The target is a bacterial DUF1834 domain-containing protein, possibly a single domain of it.

Target sequence: MATFSWTAVEDAVLAALEARVGPLIQTLKTYQGDWLEDLQRQGWRLPAVLLLLERSRAEQMTARSFDVILDFRLLVVVRQLRGEEAGRREEGGVYQILAEIREALWNQDLGLDILPLGLIQEEPLLNTQEFTVYAADYRTGAVQNI

Starting minibinder sequence: MALTEEDREIIARKLEDFKFVLDLSPTLDEVIRLIKAGDDDRAIELLEEIVRDNSNDPTIRRRAEQFLELFRELAAQ

A model of the two together, with the target as the first chain:
């Protein structure tokens, strides 16, 4: 019996994003750490989309099965070259990137034995003279048999 | 066997965690309403419809089947 795999989900999400969002961005990768500190010190080639695994939870559902829920976050990071409104609205800006992420992920199972992904929320995290950062939070789930 | 109020709360809470699946959300809202109203037979019928209507999505089918199994396990206790 196959078990749930974070690596399989990560790989599938990155592949779906590369196909759809890759033309709009310079960096697509998984990430752990203090993104605000890293953005201010070294940065990434921008625009960037960073995949963070937020949490996984498993609860026993029946005597022989578990309900698995996986939450992950995508950080969308763009540089403000022409002011914050232009950074959000223009081609290659945050709103276009978020829309393409939705097309790649929302209501998709990515070819895996998982529930179609749900969009939980999109929210601004940072809007400064230099950078705009949004989060897009997604959820999926799986049935794990014992 | 009859489900307790605690059993209904368990099932409803777990259904809330399933509602993120876009195409199922309205139907799952109705399942939750029926469970809270004590209409278990209709809730089960709707879950069975999810199984039938999503034959091409084995994970949705299996998740809905898990709820049907949970009903049976809790009712047997």
């Amino acid at each position: 019996m196959a078990t749930f795999s974070w690596t399989a989900v990560e790989d599938a999400v990155l592949a779906a994003l590369e196909a759809r969002v890759g033309p709009l961005i310079q960096t697509l990768k998984t990430y752990q750490g203090d993104w605000l500190e890293d953005l201010q010190r070294q940065g990434w080639r921008l625009p960037a989309v960073l995949l963070l695994l937020e949490r996984s939870r498993a609860e026993q559902m029946t005597a022989r099965s578990f309900d698995v829920i996986l939450d992950f976050r995508l950080l969308v990071v763009v540089r403000q070259l022409r002011g914050e409104e232009a950074g959000r609205r223009e081609e290659g800006g945050v709103y276009q990137i978020l829309a393409e992420i939705r097309e790649a992920l929302w209501n998709q199972d990515l070819g895996l034995d998982i529930l179609p992904l749900g969009l939980i929320q999109e929210e601004p995290l940072l809007n400064t003279q230099e950078f705009t950062v949004y989060a897009a939070d997604y959820r999926t789930g799986a049935v794990q048999n014992i | 066997m009859a489900l307790t109020e605690e059993d209904r709360e368990i099932i409803a809470r777990k259904l809330e965690d399933f509602k993120f699946v876009l195409d199922l959300s309205p139907t799952l809202d109705e399942v939750i309403r029926l469970i809270k109203a004590g209409d278990d037979d209709r809730a089960i019928e709707l879950l069975e419809e999810i199984v039938r209507d999503n034959s091409n999505d084995p994970t949705i089918r299996r998740r809905a089947e898990q709820f049907l199994e949970l009903f049976r396990e809790l009712a047997a206790q």

All structures and binding effects described here are computed, not measured.

The first design combines E9K and K14R in binder helix 1. Glu9 has no lasting contact with the target, while Lys14 forms a salt bridge with target Glu59 and rests against Met61. The design ranks far worse than the starting sequence, which remains the current lead. No reliable complex is predicted, and since K14R keeps its charge and Glu9 makes no contact, the cause is unclear.

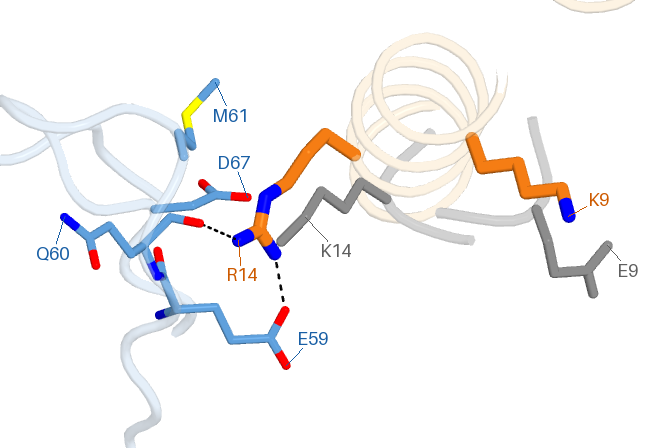
K14R and E9K, with old side chains in gray, new ones in orange, and target Glu59, Gln60, Met61 and Asp67 in blue. In every panel, a dashed line is a polar contact in that particular model; the text follows the consensus of the predictions, so the two can differ.

F20I and D57N alter binder loops. Phe20 lies against target Leu115, Gly118, Arg139 and Thr140, and Asp57 sits near the like-charged target Asp109. The ranking is essentially unchanged, and the current lead stays. Ile20 retains only Arg139 and Thr140, while the neutral Asn57 hydrogen-bonds to Asp109. Relief of repulsion may offset the reduced packing.

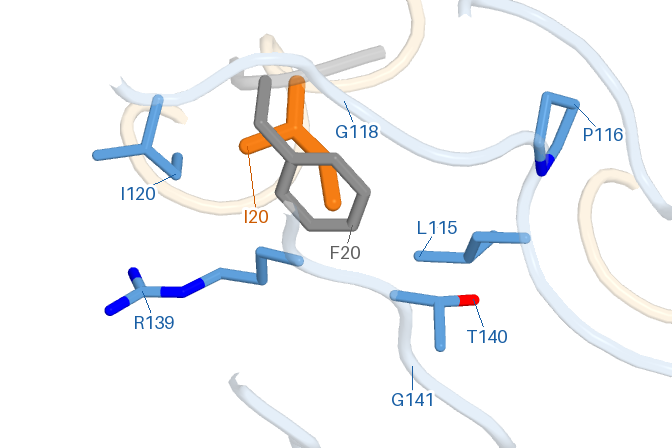
F20I with target Leu115, Gly118, Arg139 and Thr140.

F20E replaces the same ring, and E73M removes a helix 4 glutamate that contacts target Thr62 and Ala63 and hydrogen-bonds to the Ala63 backbone. This design ranks far worse, with no dependable binding mode. A carboxylate may suit the surface near Leu115 poorly, and methionine cannot reproduce the glutamate's hydrogen bond.

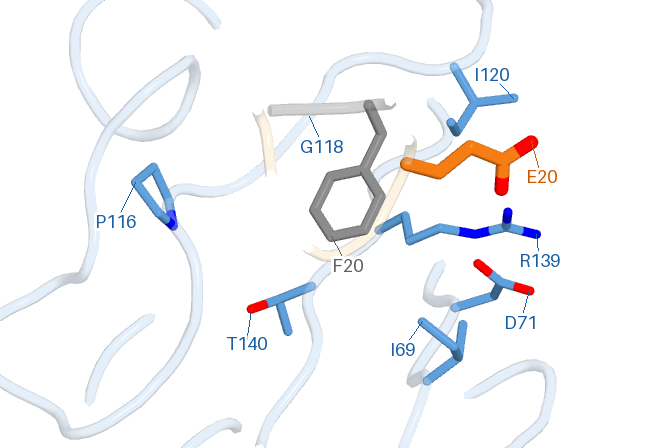
F20E, overlaid on the earlier pose, with target Pro116, Gly118, Arg139 and Thr140.

The next design carries F18Y and T59V. Binder Phe18, in helix 1, touches target Leu115. Binder Thr59, in helix 4, lies along target Asp113, Ile114 and Leu115 and hydrogen-bonds to the Ile114 backbone. The pair ranks worse than the current lead. Tyr18 adds contact with target Ile69 and a hydrogen bond to Asp67, while Val59 packs as before without the backbone bond. Binder Gln66 also loses its bond to the target Phe66 backbone, so the polar losses may outweigh the gains.

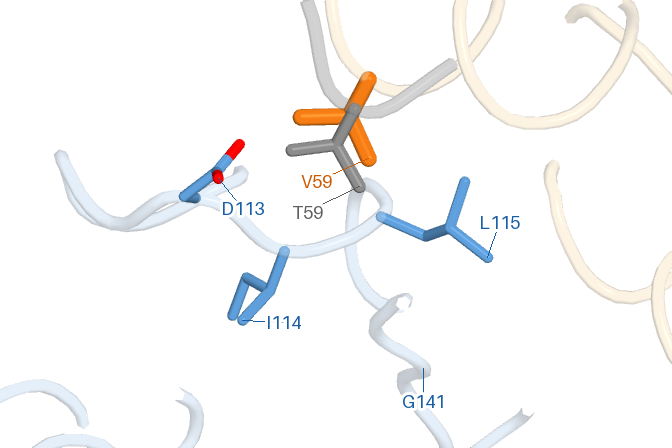
T59V with target Asp113, Ile114 and Leu115.

R63M and L70F both fall in helix 4, where Arg63 pairs with target Asp67 and lies against Met61 and Val143, and Leu70 also touches Met61. The result ranks far worse, and the binder cannot be placed reliably. Methionine leaves Asp67 without this positive partner, a plausible cost, although the bulk of Phe70 could contribute.

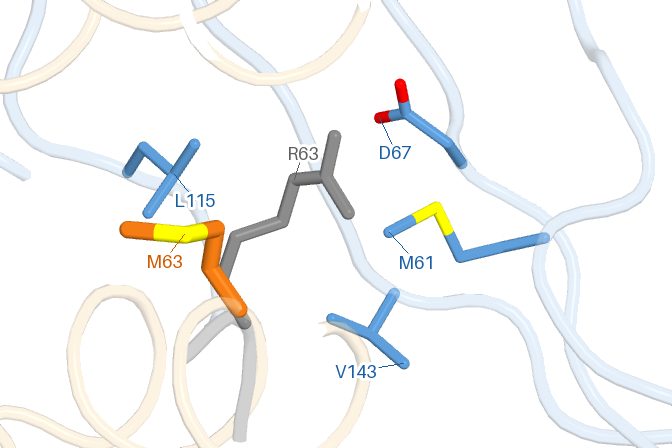
R63M, overlaid on the earlier pose, with target Met61, Asp67, Leu115 and Val143.

L70Y and E73T change the leucine on target Met61 and the glutamate at target Thr62 and Ala63. Together they rank worse. Tyr70 still meets Met61, but Thr73 is apparently too short to reach the target. Elsewhere, binder Asp23 loses its hydrogen bond to target Asn107 and binder Arg63 leaves Met61, suggesting that the interface loosens more widely.

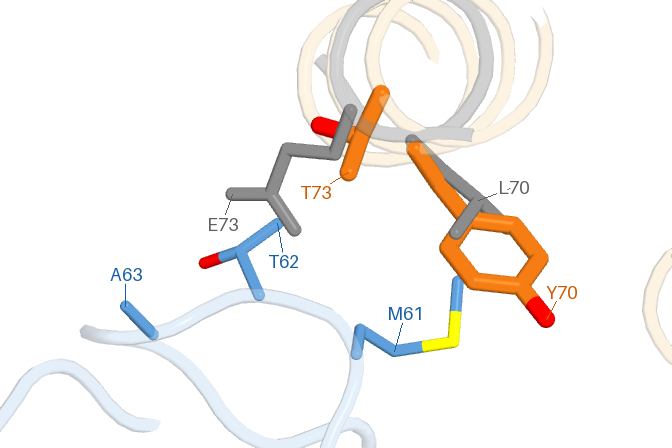
L70Y and E73T with target Met61, Thr62 and Ala63.

F20Y adds a hydroxyl to the ring beside target Leu115 and Thr140. It comes with Q66R, replacing a helix 4 glutamine that contacts target Met61 and Val143 and hydrogen-bonds to Ser65 and the Phe66 backbone. The design ranks far worse and yields no credible complex. Arginine may be too long for the glutamine's site, but the substitutions cannot be separated.

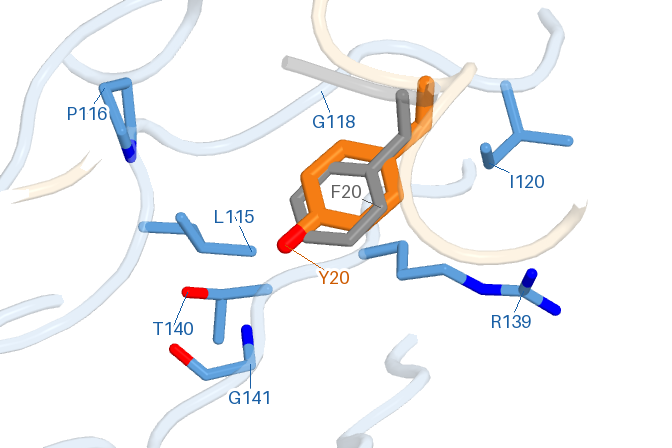
F20Y with target Leu115, Gly118, Arg139, Thr140 and Gly141.

In the design with D17R and V21L, the outgoing Asp17 of helix 1 forms a salt bridge with target Arg57 while lying near Asp67, and loop residue Val21 sits on target Leu115 and Pro116. This combination also ranks far worse, leaving the binder's position uncertain. Charge reversal would turn attraction to Arg57 into repulsion, and leucine may crowd the valine's site.

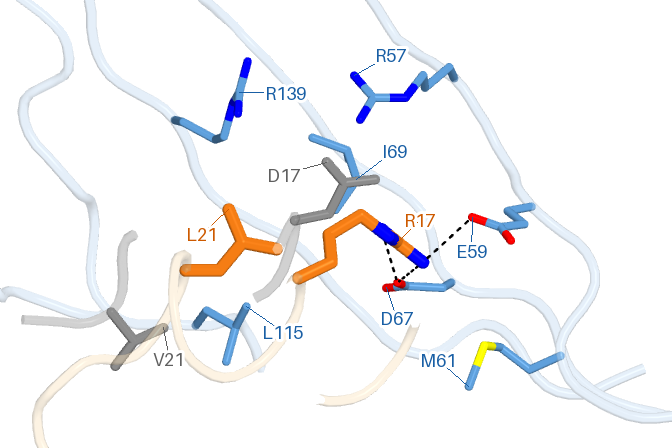
D17R and V21L with target Arg57, Asp67, Leu115 and Arg139.

T59V returns with E73R, so both substitutions replace side chains bonded to the target backbone, at Ile114 and Ala63 respectively. The design ranks far worse, with no trustworthy pose. Because Val59 still allowed a complex alongside F18Y, suspicion falls on the charge reversal at binder position 73, though it is not tested alone.

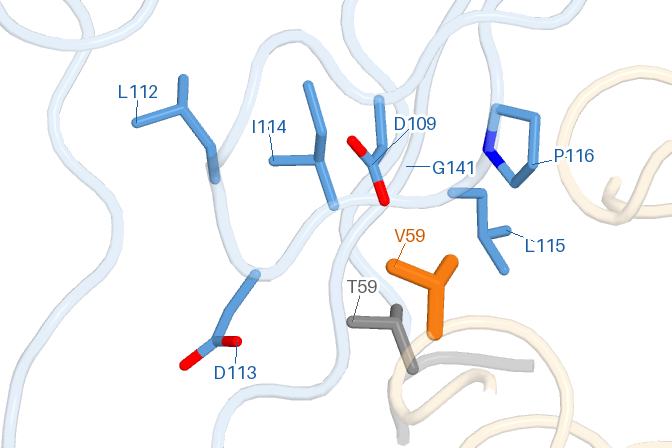
T59V, overlaid on the earlier pose, with target Asp113, Ile114, Leu115 and Pro116.

K14Y and L70M replace binder residues that touch target Met61, of which Lys14 also pairs with target Glu59. Far worse again is how this design ranks, and no convincing complex emerges. Tyrosine cannot form the salt bridge, which seems a larger change than exchanging leucine for another nonpolar chain.

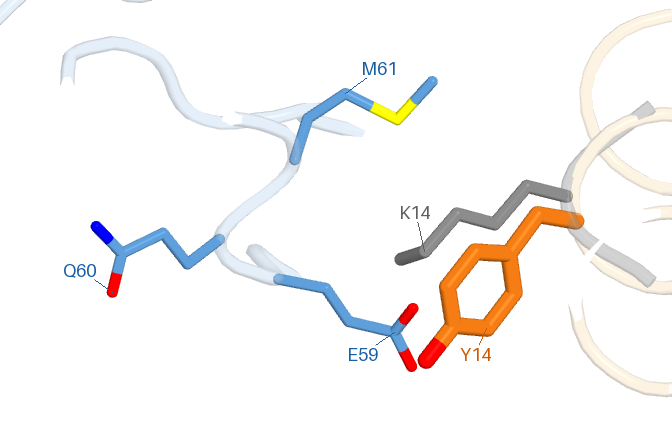
K14Y, overlaid on the earlier pose, with target Glu59, Gln60 and Met61.

K14R and R63K exchange the basic residues that pair with target Glu59 and Asp67, both of which also touch Met61. The design ranks better and becomes the current lead. Arg14 bridges Glu59 and Asp67, stays on Met61 and hydrogen-bonds to the target Gln60 backbone. Lys63 keeps Asp67 and Val143, and meets Leu115 instead of Met61. Binder Phe18 gains contact with target Asp67 and Ile69, while binder Leu22 leaves target Trp106. The shorter lysine may make room for arginine's broad charged group near Asp67. The poor showing of K14R in the first design thus seems to depend on its context.

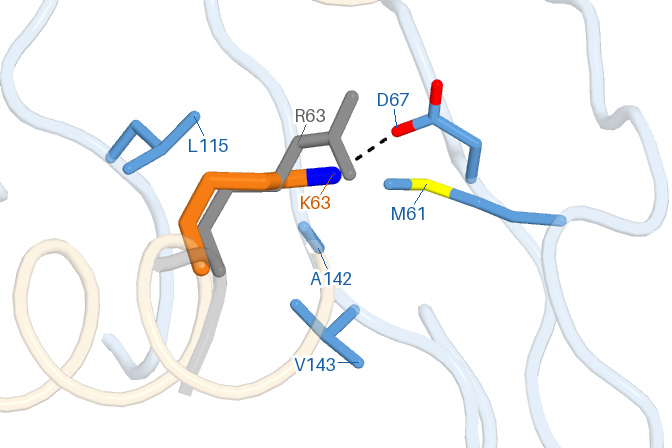
R63K with target Met61, Asp67, Leu115 and Val143.

L22K and T59A are made on this background. Leu22, in helix 2, now touches only target Asn107. Thr59 lies along target Asp113 to Leu115, hydrogen-bonding to Asp113 and the Ile114 backbone. This design ranks better still and takes over as the current lead. Lys22 reaches both Trp106 and Asn107, plausibly through its long aliphatic stem. Ala59 rests on Ile114 and Leu115 without hydrogen bonds, and may allow a closer fit while favoring the helix. Neither substitution can be credited alone, but the threonine's bonds appear dispensable here, so their loss is an incomplete explanation for the T59V designs.

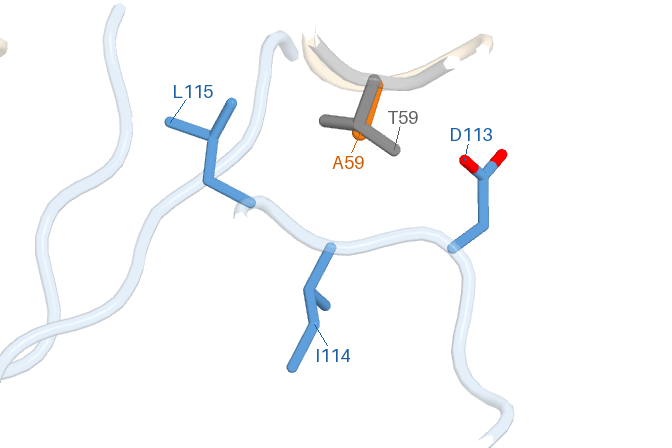
T59A with target Asp113, Ile114 and Leu115.

M1G and A2K alter the binder's N-terminus, where neither original residue has a persistent target contact. The design ranks worse than the current lead. The new residues also stay clear of the target. Binder Lys22 loses target Trp106 and binder Arg62 loses target Val143, while binder Gln66 and Glu69 gain polar partners. These distant shifts do not clearly explain the result.

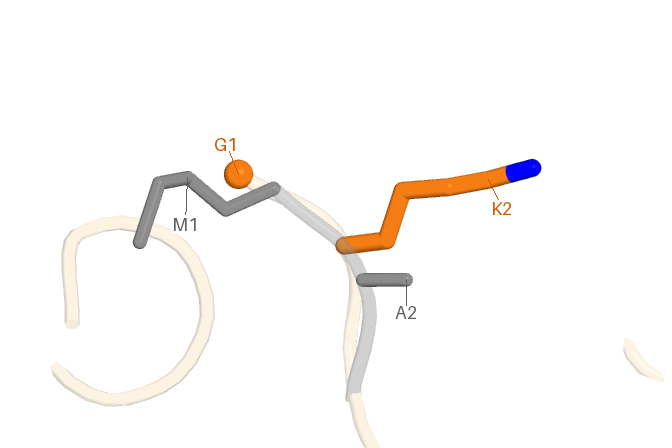
M1G and A2K, with no target residue near enough to be drawn.

F20Y, at the ring spanning target Leu115 to Thr140, is now paired with D23E, which lengthens the helix 2 aspartate hydrogen-bonded to target Asn107. The pair ranks worse. Tyr20 bonds to the target Gly141 backbone but leaves Leu115, as does binder Val21, and Glu23 only grazes Asn107. The new hydrogen bond probably fails to repay the lost packing and the aspartate's better reach.

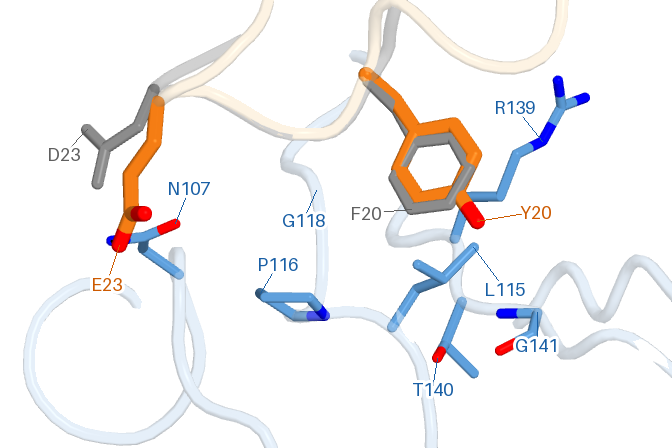
F20Y and D23E with target Asn107, Leu115, Arg139, Thr140 and Gly141.

N54H changes a binder loop residue with no regular target contact, and Q66A shortens the glutamine that touches target Met61 and Val143 and bonds to Ser65 and the Phe66 backbone. The design ranks about level with the current lead, which is retained. His54 makes no lasting contact, and Ala66 keeps Met61 and Val143. The glutamine's hydrogen bonds therefore seem to add little.

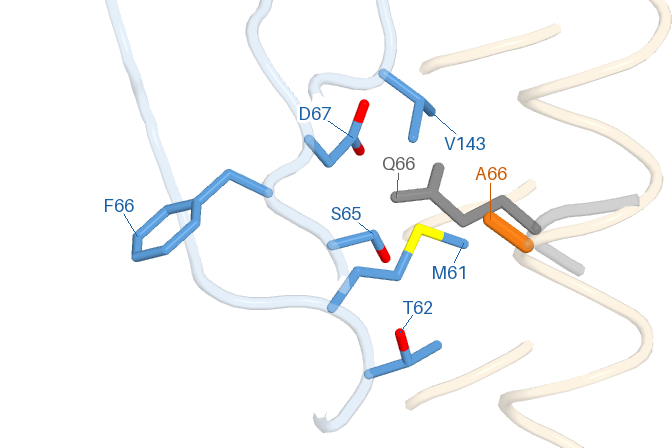
Q66A with target Met61, Ser65, Phe66 and Val143.

R14K reverts the arginine bridging target Glu59 and Asp67, while R62E reverses the charge of a helix 4 residue that pairs with target Asp113 and touches Val143. There is no appreciable change in rank, and the current lead stands. Lys14 keeps Glu59 and Met61, and Glu62 keeps Val143. Neither arginine's extra contacts appear essential, which cautions against crediting the earlier gain to K14R alone.

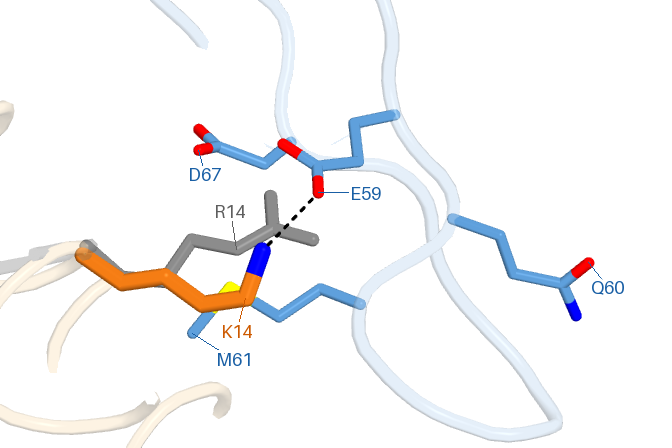
R14K with target Glu59, Gln60, Met61 and Asp67.

D17H and R62K replace the aspartate, which in the current lead pairs with target Arg57 and Arg139, and the arginine at target Asp113 and Val143. This design ranks worse. His17 has no stable contact, whereas Lys62 keeps the Asp113 salt bridge but leaves Val143. Binder Arg14 also loses packing against target Glu59 and Met61. Since position 62 tolerated even glutamate, loss of the acid at position 17 is the likelier cause.

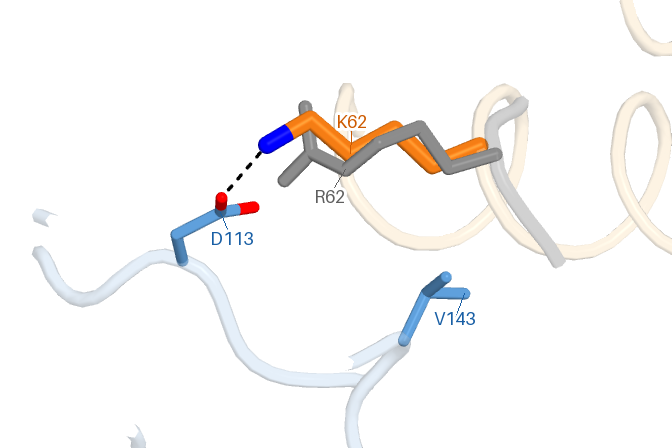
R62K with target Asp113 and Val143.

K22D and K63G remove the lysine on target Trp106 and Asn107 and the lysine that pairs with target Asp67 beside Leu115 and Val143. The design ranks far worse, with no well-defined complex. Glycine gives up both charge and packing and may weaken helix 4, while aspartate lacks lysine's long stem.

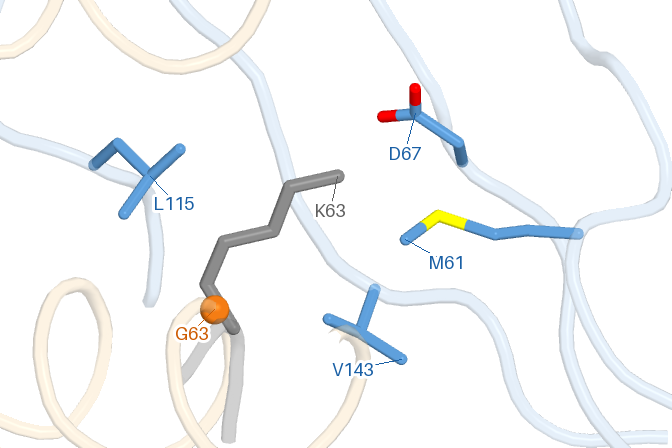
K63G, overlaid on the earlier pose, with target Met61, Asp67, Leu115 and Val143.

D17L and D23E change the aspartate between target Arg57 and Arg139 and the one bonded to target Asn107. The combination ranks far worse, and its binding mode is unresolved. Glu23 allowed a complex alongside F20Y, so placing a nonpolar side chain against the arginines probably adds to the damage, consistent with the other replacements of Asp17.

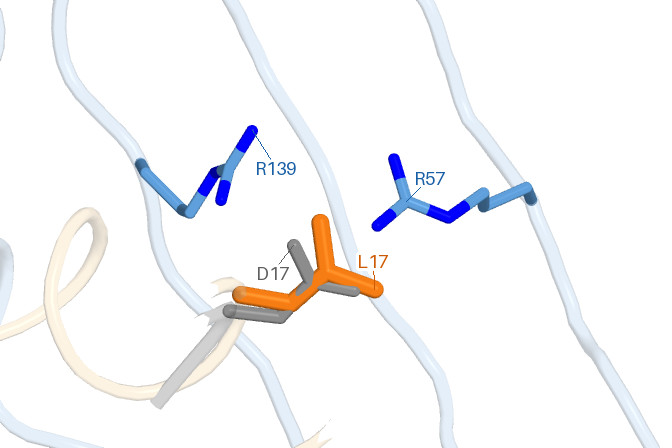
D17L, overlaid on the earlier pose, with target Arg57 and Arg139.

The best design overall carries K14R, L22K, T59A and R63K. It ranks far better than the start, and its interface is predicted with confidence.

Final sequence: MALTEEDREIIARRLEDFKFVKDLSPTLDEVIRLIKAGDDDRAIELLEEIVRDNSNDPAIRRKAEQFLELFRELAAQ

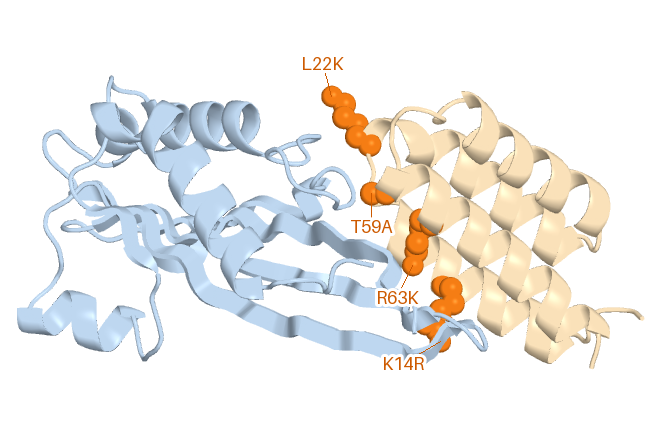
The final complex, with the target pale blue, the binder pale orange and the side chains that differ from the start as orange spheres.

The predictions favor a binder that matches the charges on the target's strands while covering the nonpolar surface beside them, although every substitution was assessed in a pair. Binder position 17 is best kept as aspartate, facing target Arg57 and Arg139. Positions 14 and 63 favor basic side chains for target Glu59 and Asp67, with arginine and lysine respectively in the best design and lysine also tolerated at 14.

Around target Ile114, Leu115 and Pro116, the predictions favor binder Phe18, Phe20, Val21, Ile60 and a small alanine at 59. Target Met61 is covered by binder Phe67 and Leu70. At the edges, binder Lys22 lies along target Trp106 and Asn107, binder Asp23 bonds to Asn107, and binder Glu73 holds the target Ala63 backbone. Binder positions 62 and 66 appear more permissive, accepting glutamate and alanine respectively.

Changes to avoid, on these predictions, are removing the charge at binder position 14, 17 or 63, putting a polar group at 20, lengthening Asp23, and replacing Leu70 or Glu73. Additional hydrogen bonds do not by themselves improve the ranking, particularly when they come at the expense of packing on target Leu115.